# Designing a nanobody against a Pcc1-like subunit

One phenylalanine stands out on this target: it is the only aromatic residue in the site, and it sits on a helix among leucines and an isoleucine. Beside that helix runs a strand with a very different character, where charged and hydrophobic side chains alternate. A binder here has to satisfy both surfaces.

The target is the Pcc1-like subunit of the KEOPS complex from Candidatus Bathyarchaeota archaeon. KEOPS complexes help make a universal modification of transfer RNA.

Target sequence: MVILMVKAEAKITIPFNSSTTLRAVAKAISIDDKNQPSRKASVKTKVEKRTLKVTIKADDIPSLRATFNSHLRLILACMGVIENLKSLR

Starting nanobody: EVQLVESGGGLVQAGDSLRLSCTASGRTSSIAISAWFRQAPGKEREFVSVIEWGSGSTDYADSVRGRFSISADSAKNTVYLQMNSLKPEDTAVYYCAVFFYTYYRRSGTFDFILHWGQGTQVTVSS

Predicted starting complex, target first:
Amino acid sequence: MVILMVKAEAKITIPFNSSTTLRAVAKAISIDDKNQPSRKASVKTKVEKRTLKVTIKADDIPSLRATFNSHLRLILACMGVIENLKSLR
Amino acid sequence: EVQLVESGGGLVQAGDSLRLSCTASGRTSSIAISAWFRQAPGKEREFVSVIEWGSGSTDYADSVRGRFSISADSAKNTVYLQMNSLKPEDTAVYYCAVFFYTYYRRSGTFDFILHWGQGTQVTVSS
């Protein structure tokens, strides 16, 4: 018998004005994906033109929300850190 | 379509305060997260502040922590940035960024899309 659970999914679209920033953020996120920090959720990232696409699949809504919030905070933090490092003078 | 309109920028003196507003208009989905970014001349855009609308949770870049405050008014679809103790280093074009979401119950998918505003200039003179 197939045990098919209802899964929750989030698709996140983030446009960037800077290809340099986009590539840096995408690289930082891909390193975290390799470590697989949660078995209740999976994260995939992809770069299309000047857009970062992030897909989160989770076993349940609480896991999706937790993964979504942590990834958005990571993305926003990375954008802030990378931009600050480039603008230090 | 969705439009984000920033306002409240201007020319001020060091030590002054300004309040920026970013209002979402048009046919909008629900708002999950709003953030402020800024871009100084010749520099790349940098993070300033973020708010999660559901929880009210906030965060700030270190360079503005303690001086800037972000808040949201769900009734007006508006996010604010209160900027106190302004410094010449705060001179930039300030952009709001808003994550809207739509839930598709048939597929069980949340679709989140980030929109940027057009920017509002803040100039802080010595």
């Amino acid at each position: 018998m197939v045990i098919l659970m209802v899964k929750a999914e989030a698709k996140i679209t983030i446009p960037f004005n800077s290809s340099t920033t986009l590539r840096a953020v995408a690289k930082a996120i891909s390193i975290d994906d390799k470590n697989q920090p949660s078995r209740k959720a999976s994260v995939k990232t992809k770069v299309e033109k000047r857009t970062l696409k992030v897909t989160i699949k989770a076993d349940d809504i609480p896991s999706l929300r937790a993964t979504f919030n942590s990834h958005l905070r990571l993305i926003l933090a990375c954008m802030g850190v990378i931009e600050n490092l480039k603008s230090l003078r | 379509e969705v439009q984000l309109v920033e306002s409240g920028g201007g020319l001020v003196q060091a030590g002054d305060s300004l309040r920026l507003s970013c209002t979402a208009s048009g046919r909008t989905s629900s708002i999950a997260i709003s953030a402020w970014f800024r871009q100084a001349p010749g520099k790349e855009r940098e993070f300033v502040s973020v708010i999660e609308w559901g929880s009210g949770s906030t965060d700030y870049a270190d360079s503005v922590r303690g001086r800037f405050s972000i808040s949201a008014d769900s009734a007006k679809n508006t996010v604010y940035l209160q900027m106190n103790s302004l410094k010449p280093e705060d001179t930039a074009v300030y952009y709001c960024a808003v994550f809207f979401y739509t839930y598709y119950r048939r597929s069980g998918t949340f679709d989140f899309i980030l929109h940027w505003g057009q920017g509002t200039q803040v100039t802080v003179s010595s």

## The site and the starting point

The phenylalanine is Phe68. Its helix also presents Ile61, Leu64, Leu72 and Leu76. The neighboring strand runs from Ala8 to Pro15, with Glu9 and Lys11 supplying charge and Ile12 and Ile14 supplying grease. A second helical stretch and the loop before it, from Met79 to Leu88, complete the site.

The binder is a nanobody, a single antibody domain that makes contact mainly through three loops, CDR1, CDR2 and CDR3. Its residues are numbered simply in order along the chain. The model could not place the starting nanobody on the target with any confidence, so its contacts are unknown.

Everything below, structures and outcomes alike, comes from computation; nothing was measured in a laboratory. Each design changed one or two residues of the best design so far.

## CDR3 beside the strand

The first design carried Gly108 to Asn, in CDR3, and was more likely to bind than the start, by the model. Glycine has no side chain to offer. In the new pose, the Asn108 side chain hydrogen-bonded to the backbone of the target's Lys7 and rested against Lys7 and Ala8, while its own backbone paired with Glu9. The added polar side chain probably helped. Asn108 was carried forward.

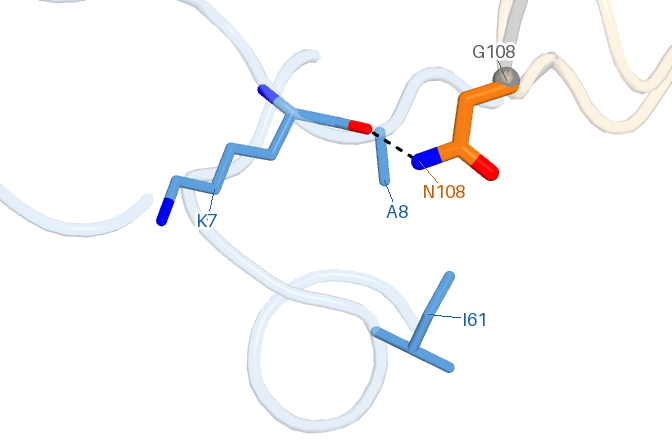
Gly108 to Asn, with the old side chain in gray, the new one in orange and the target's Lys7, Ala8 and Ile61 in blue. The close-ups each come from a single predicted structure, whose polar contacts are dashed; the text counts only contacts that most of the models share.

The next design combined two CDR3 replacements, Phe99 to Ile and Asp111 to Ile. It was far less likely to bind, by the model, and was dropped. Phe99 had been lying against the target's Ile12, Ile14 and Leu72, while Asp111 made only slight contact with Lys11. With both changed, the binder could no longer be placed confidently. Isoleucine is smaller than phenylalanine and lacks aspartate's negative charge, so either change may have hurt; the pair cannot be separated.

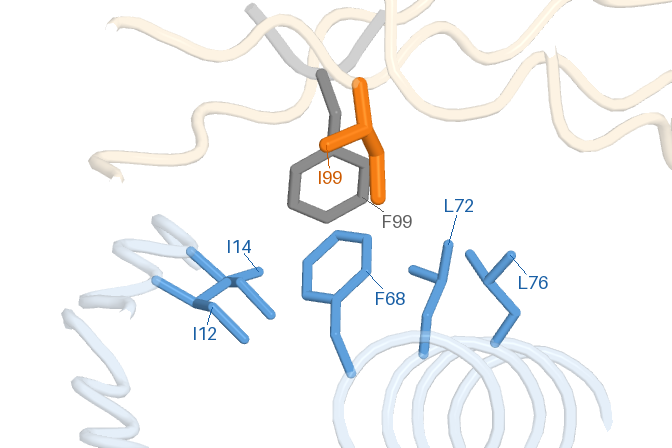
Phe99 to Ile, drawn with the target's Ile12, Ile14, Phe68, Leu72 and Leu76.

Another pair followed: Ser57 to Tyr in CDR2 and Asn108 to Tyr in CDR3. Predicted affinity was lower, and the best design so far stayed in place. Ser57 had made no lasting contact, whereas Tyr57 hydrogen-bonded to the target's Arg73. Tyr108 kept the backbone pairing with Glu9 but gave up the side-chain bond to the Lys7 backbone, touching Val6 instead. Elsewhere, Glu52 gained a hydrogen bond to Asn69, and Phe37 lost its contact with Met79. Losing Asn108's polar contact may have outweighed the gains, though the two replacements were never tested apart.

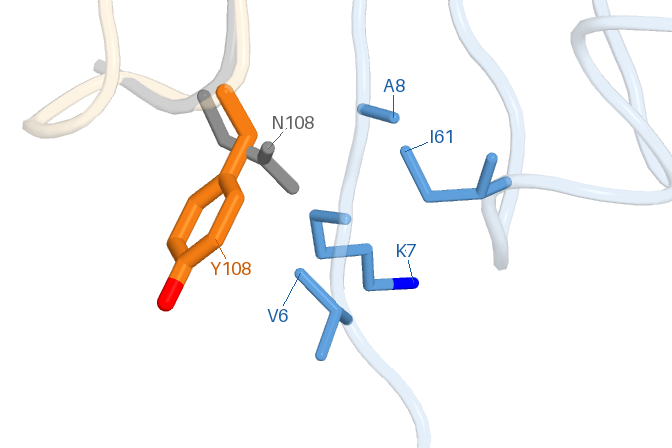
Asn108 to Tyr, drawn with the target's Val6, Lys7, Ala8 and Ile61.

Phe99 to Trp came next, on its own. This replacement was predicted to impair binding severely, and it was not kept. Phe99's hydrophobic neighbors on the target were Ile12, Ile14 and Leu72, and with tryptophan the confident placement disappeared. Tryptophan is aromatic too, but larger, so a lack of room is a reasonable guess.

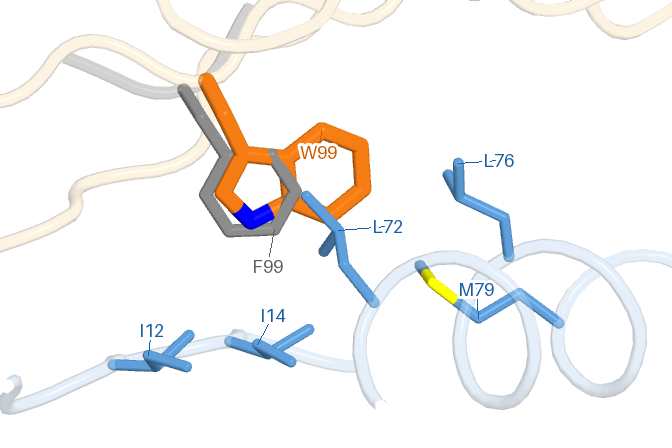
Phe99 to Trp, drawn with the target's Ile12, Ile14, Leu72, Leu76 and Met79.

In the following design the replacement was Phe110 to Asn, also in CDR3. The calculation disfavored it strongly, and Phe110 stayed. That residue did two jobs: its backbone hydrogen-bonded with Glu9 and Lys11 of the strand, and its ring covered Ala10, Ile61 and Leu64. The asparagine version had no reliable pose. A polar side chain is a poor match for that hydrophobic patch, which may explain the loss.

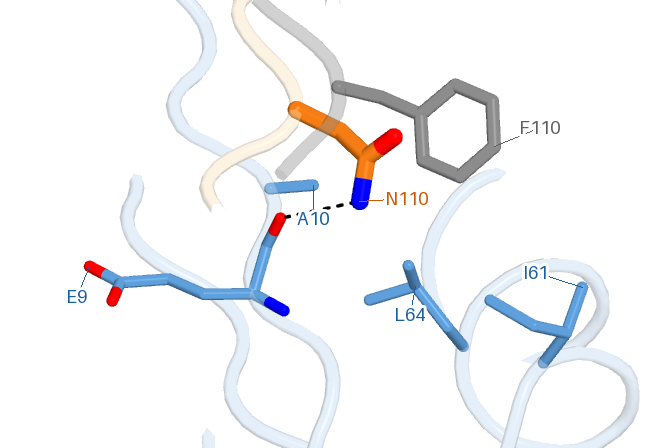
Phe110 to Asn, drawn with the target's Glu9, Ala10, Ile61 and Leu64.

Farther along the loop, Leu114 to Tyr was tested. It was expected to reduce affinity by a wide margin, so Leu114 remained. Leucine's backbone bonded with the target's Thr13 while its side chain met Ile14. Once tyrosine was in place, the model no longer gave a dependable pose. Tyrosine is both bulkier and more polar, and either property could have been unwelcome beside Ile14.

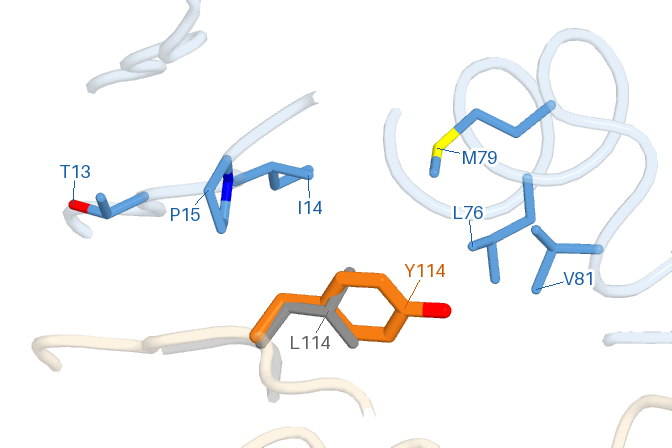
Leu114 to Tyr, drawn with the target's Thr13, Ile14, Pro15, Leu76, Met79 and Val81.

## CDR1 and CDR3 near the helix

The next design paired Ser29 to Gly in CDR1 with Phe99 to Leu in CDR3. By the model it was far more likely to bind, and both replacements were carried forward. The contacts do not explain why. Residue 29 had no lasting contact with the target before or after. Leu99 kept Leu72 but lost Ile12 and Ile14. The whole pose shifted, and the binder's Ile33 and Phe37 moved off Phe68 and Leu76. Neither replacement can claim the gain alone.

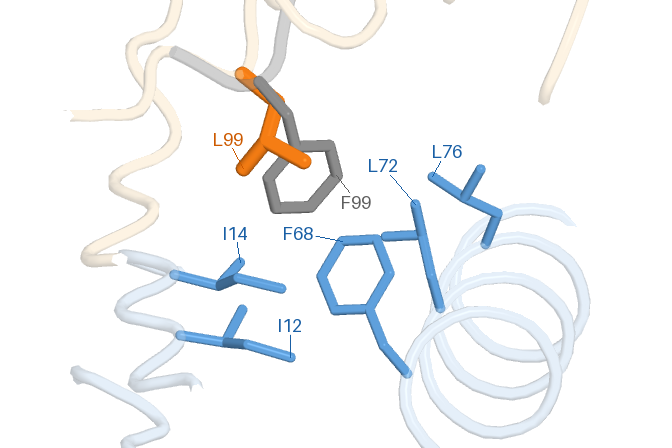
Phe99 to Leu, drawn with the target's Ile12, Ile14, Phe68, Leu72 and Leu76.

Arg106 to Tyr, in CDR3, was then tried on this new best design. Predicted affinity was lower, and Arg106 was retained. Neither side chain held a lasting contact with the target, so the interface offers no explanation.

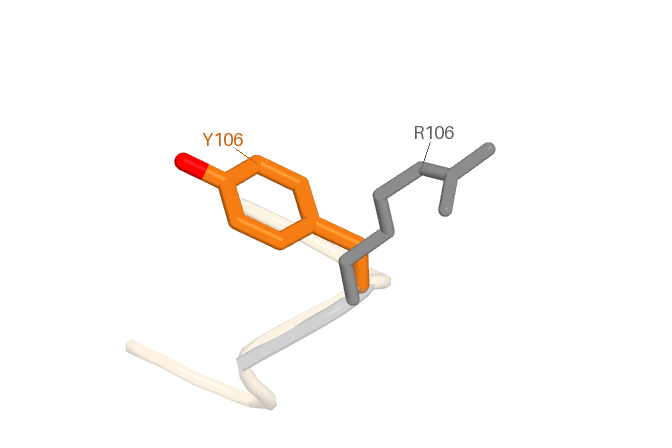
Arg106 to Tyr, with no target residue close enough to be drawn.

## Facing Glu9 and Lys11

Two CDR3 replacements came together next, Thr109 to Ile and Ile113 to Thr. The combination was less likely to bind, by the model, and was set aside. Thr109 had hydrogen-bonded to the target's Glu9 and touched both Glu9 and Lys11. Ile109 kept the touching but not the hydrogen bond, since its side chain is purely hydrocarbon. Residue 113 met Thr13 in either form. The missing bond is a plausible cause, but the pair leaves this open.

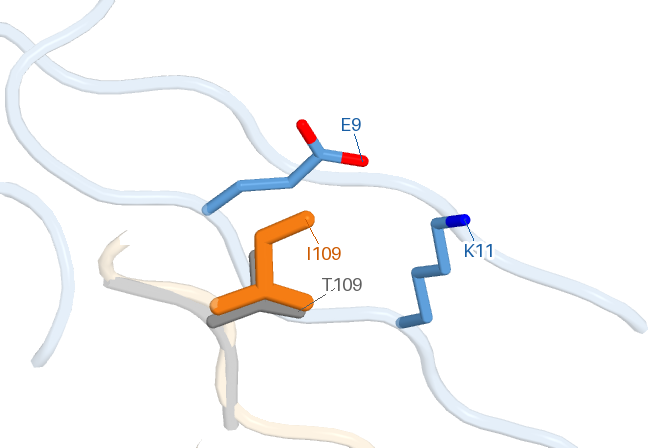
Thr109 to Ile, drawn with the target's Glu9 and Lys11.

The same position was then tested alone, as Thr109 to Lys. This too was predicted to impair binding, and threonine stayed. Lys109 formed a salt bridge with Glu9, an attraction between opposite charges, yet it lost threonine's hydrogen bond and the contact with Lys11. Bringing a second positive charge near Lys11 may have offset the benefit.

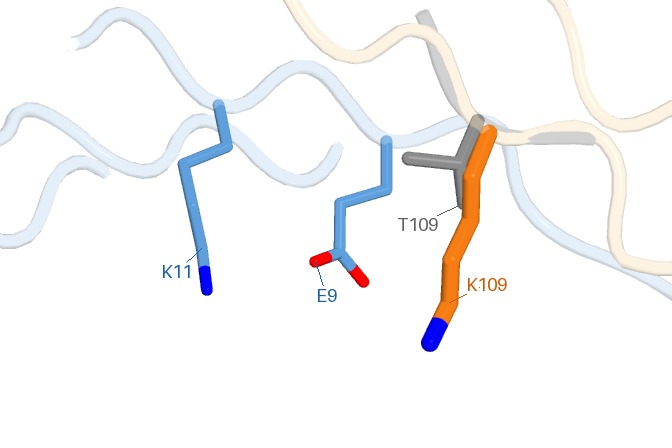
Thr109 to Lys, drawn with the target's Glu9 and Lys11.

## CDR1 over the helix

Attention now returns to CDR1, where the replacement was Ala32 to Tyr. It was predicted to improve binding and became part of the best design so far. Alanine had made no lasting contact. Tyr32 lay against the target's Phe68, Leu72 and Leu88, while Arg45 in the binder's framework picked up Asn17 and Phe112 let go of Ile12. A large aromatic side chain covers far more hydrophobic surface than alanine's methyl group, which probably accounts for some of the gain.

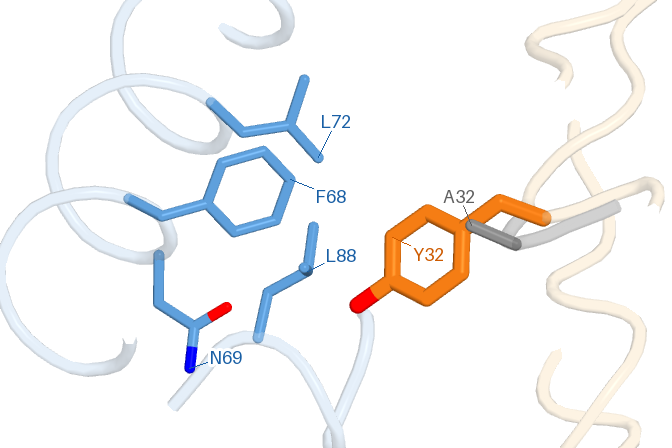
Ala32 to Tyr, drawn with the target's Phe68, Asn69, Leu72 and Leu88.

One position earlier, Ile31 to Pro was introduced. The calculation favored this replacement, and Pro31 was kept. Neither isoleucine nor proline held a lasting contact with the target, so any benefit must be indirect. Nearby, Ile33 gained contact with Leu85, and Asp59 in CDR2 came up against Glu83. These shifts accompany the improvement without proving its cause.

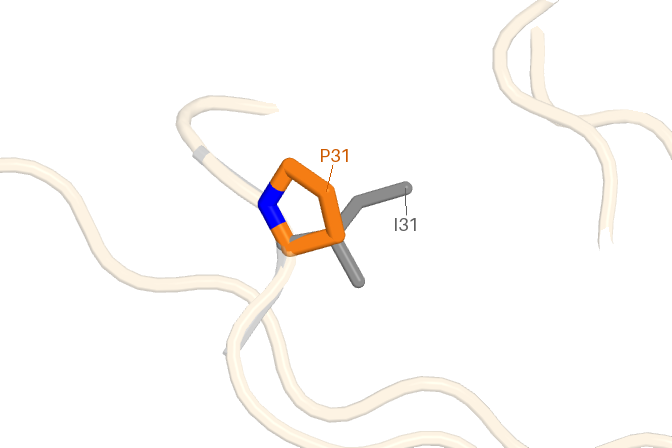
Ile31 to Pro, with no target residue close enough to be drawn.

## Back along CDR3

Leu114 was revisited with Leu114 to Phe. The result was less likely to bind, by the model, and leucine held its place. On paper the contacts looked richer: Phe114 kept the backbone bond to Thr13 and the contact with Ile14, and it added Met79. Phe112 also regained Ile12, although Asp59 lost Glu83. Phenylalanine is larger than leucine, so crowding may be the price of that extra contact.

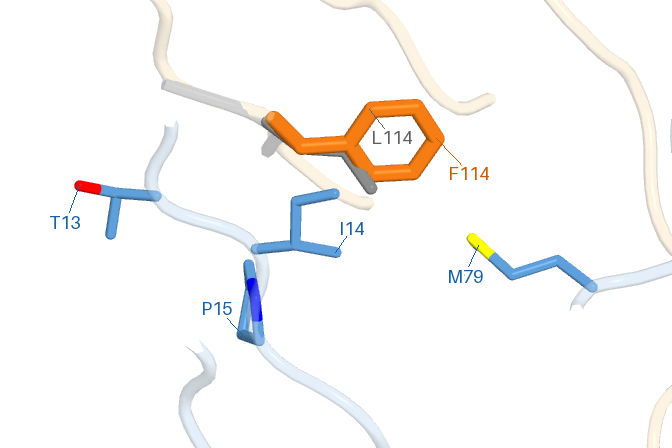
Leu114 to Phe, drawn with the target's Thr13, Ile14, Pro15 and Met79.

The next replacement was Phe110 to Pro. A large drop in predicted affinity followed, and Phe110 was kept. In the current pose its backbone still bonded with Glu9 and Lys11, and its ring rested on Leu64. With proline, confidence in the pose was lost. Proline is smaller, not aromatic, and less able to form backbone hydrogen bonds, so it could have weakened both parts of the contact.

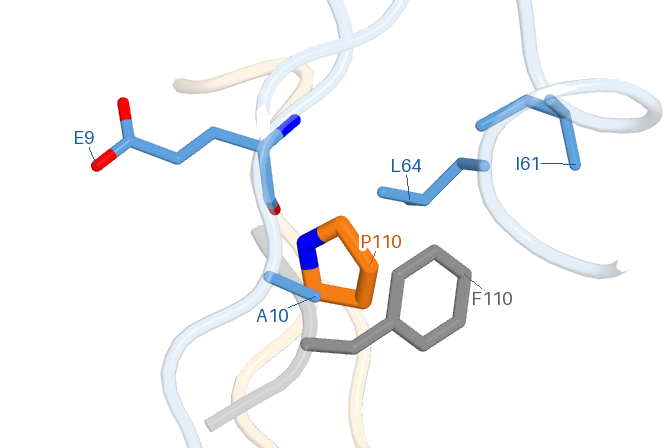
Phe110 to Pro, drawn with the target's Glu9, Ala10, Ile61 and Leu64.

Phe112 to Asn was examined after that. It was expected to reduce affinity, and the design was not adopted. Asn112 preserved the backbone bonds with Lys11 and Thr13, still touched Phe68, and even added a side-chain bond to the Lys11 backbone. Phe110 gained Ala10, while Asp59 lost Glu83. A small polar side chain is probably a weaker partner for the aromatic Phe68, and the extra hydrogen bond did not make up for it in the prediction.

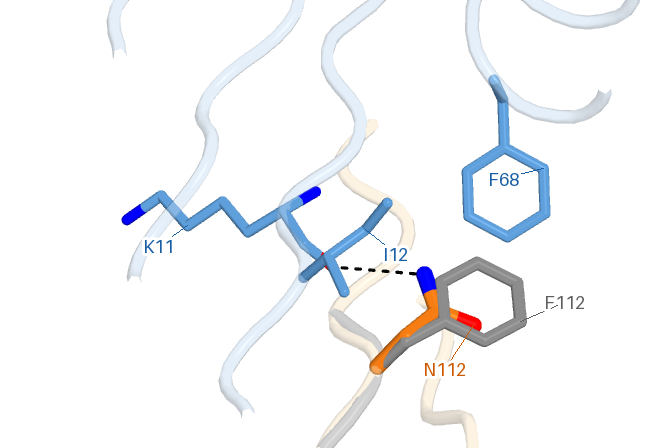
Phe112 to Asn, drawn with the target's Lys11, Ile12 and Phe68.

Another double replacement joined Asn108 to Ile with Phe110 to Asp. It was far less likely to bind, by the model, and neither change was retained. Asn108 had supplied its side-chain bond to the Lys7 backbone, contact with Ala8 and backbone pairing with Glu9; Phe110 had supplied its own backbone bonds and the contact with Leu64. No trustworthy pose remained. Aspartate puts a negative charge near both Leu64 and Glu9, a likely problem, but the share due to each replacement is unknown.

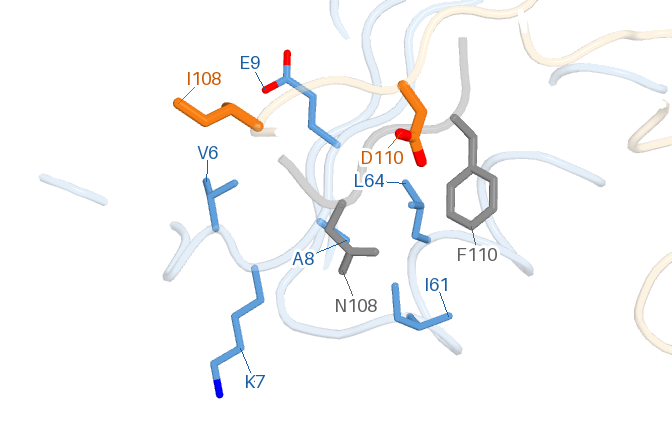
Phe110 to Asp and Asn108 to Ile, drawn with the target's Val6, Lys7, Ala8, Glu9, Ile61 and Leu64.

Phe112 to Leu was the following design. The calculation disfavored it heavily, and Phe112 stayed. Leu112 kept both backbone bonds and touched Ile12 as well as Phe68, but the pose shifted around it. Tyr32 exchanged its hydrogen bond with Ser87 for one with Asn69, Ile33 lost Leu85, and Val50 in CDR2 lost Val81. Leucine is hydrophobic but has no aromatic ring to set against Phe68, which may matter here.

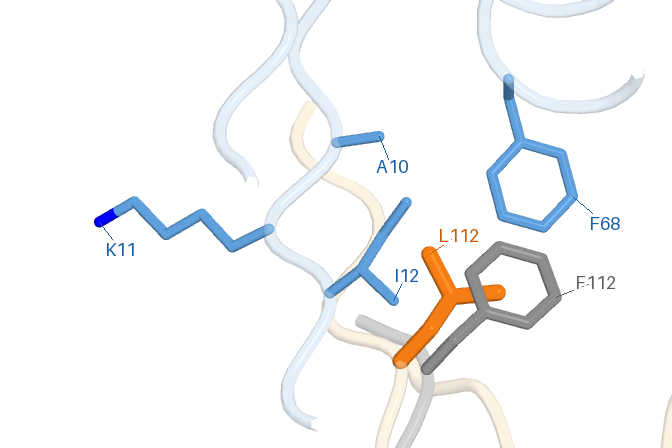
Phe112 to Leu, drawn with the target's Ala10, Lys11, Ile12 and Phe68.

## The final design

With that last design set aside, the overall best was the one carrying Ser29 to Gly, Ile31 to Pro, Ala32 to Tyr, Phe99 to Leu and Gly108 to Asn. It was far more likely to bind than the starting nanobody, by the model, and its predicted pose was confident.

Final nanobody: EVQLVESGGGLVQAGDSLRLSCTASGRTGSPYISAWFRQAPGKEREFVSVIEWGSGSTDYADSVRGRFSISADSAKNTVYLQMNSLKPEDTAVYYCAVLFYTYYRRSNTFDFILHWGQGTQVTVSS

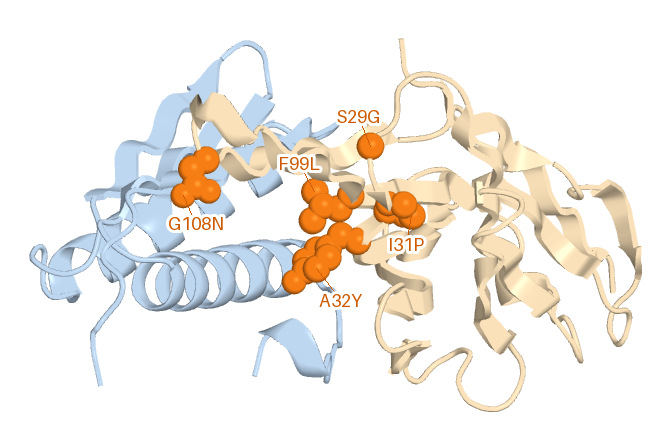
The whole final complex, with the target in pale blue, the binder in pale orange and the side chains that differ from the start as orange spheres.

## What this target wants from a binder

The predictions favor a CDR3 that runs along the target's strand, with the backbones of residues 108, 110, 112 and 114 bonding to Glu9, Lys11 and Thr13. Side chains then decide how well it fits. Phenylalanine is favored at 110, against Leu64, and at 112, against Phe68; every substitute tried at either position did worse. Leucine is favored at 114, where both larger aromatic residues lost ground.

At the ends of this stretch, polarity matters. Asparagine suits 108, where it reaches the Lys7 backbone, although its tyrosine and isoleucine substitutes were tested only alongside other changes. Threonine suits 109, bonding to Glu9 beside Lys11; lysine was disfavored alone, and isoleucine only as part of a pair.

Near the helix, the predictions favor tyrosine at 32, over Phe68 and Leu72, and leucine at 99, against Leu72. The case for Leu99 is less certain, because it arrived with Gly29. Tryptophan at 99 is best avoided. Pro31 and Arg106 were favored without touching the target, a reminder that contacts are not the whole story.

CDR2 and the framework complete the predicted interface. Glu52 bonds to Ser87, Asp59 bonds to the Asn84 backbone, Phe47 and Val50 cover the stretch around Val81, and Trp116 meets Pro15 and Met79. None of these was varied, so their importance is inferred from contacts alone. For a new binder, the predictions favor keeping the strand pairing intact, setting aromatic side chains against Phe68, and avoiding polar or charged replacements at 110 and extra bulk at 114.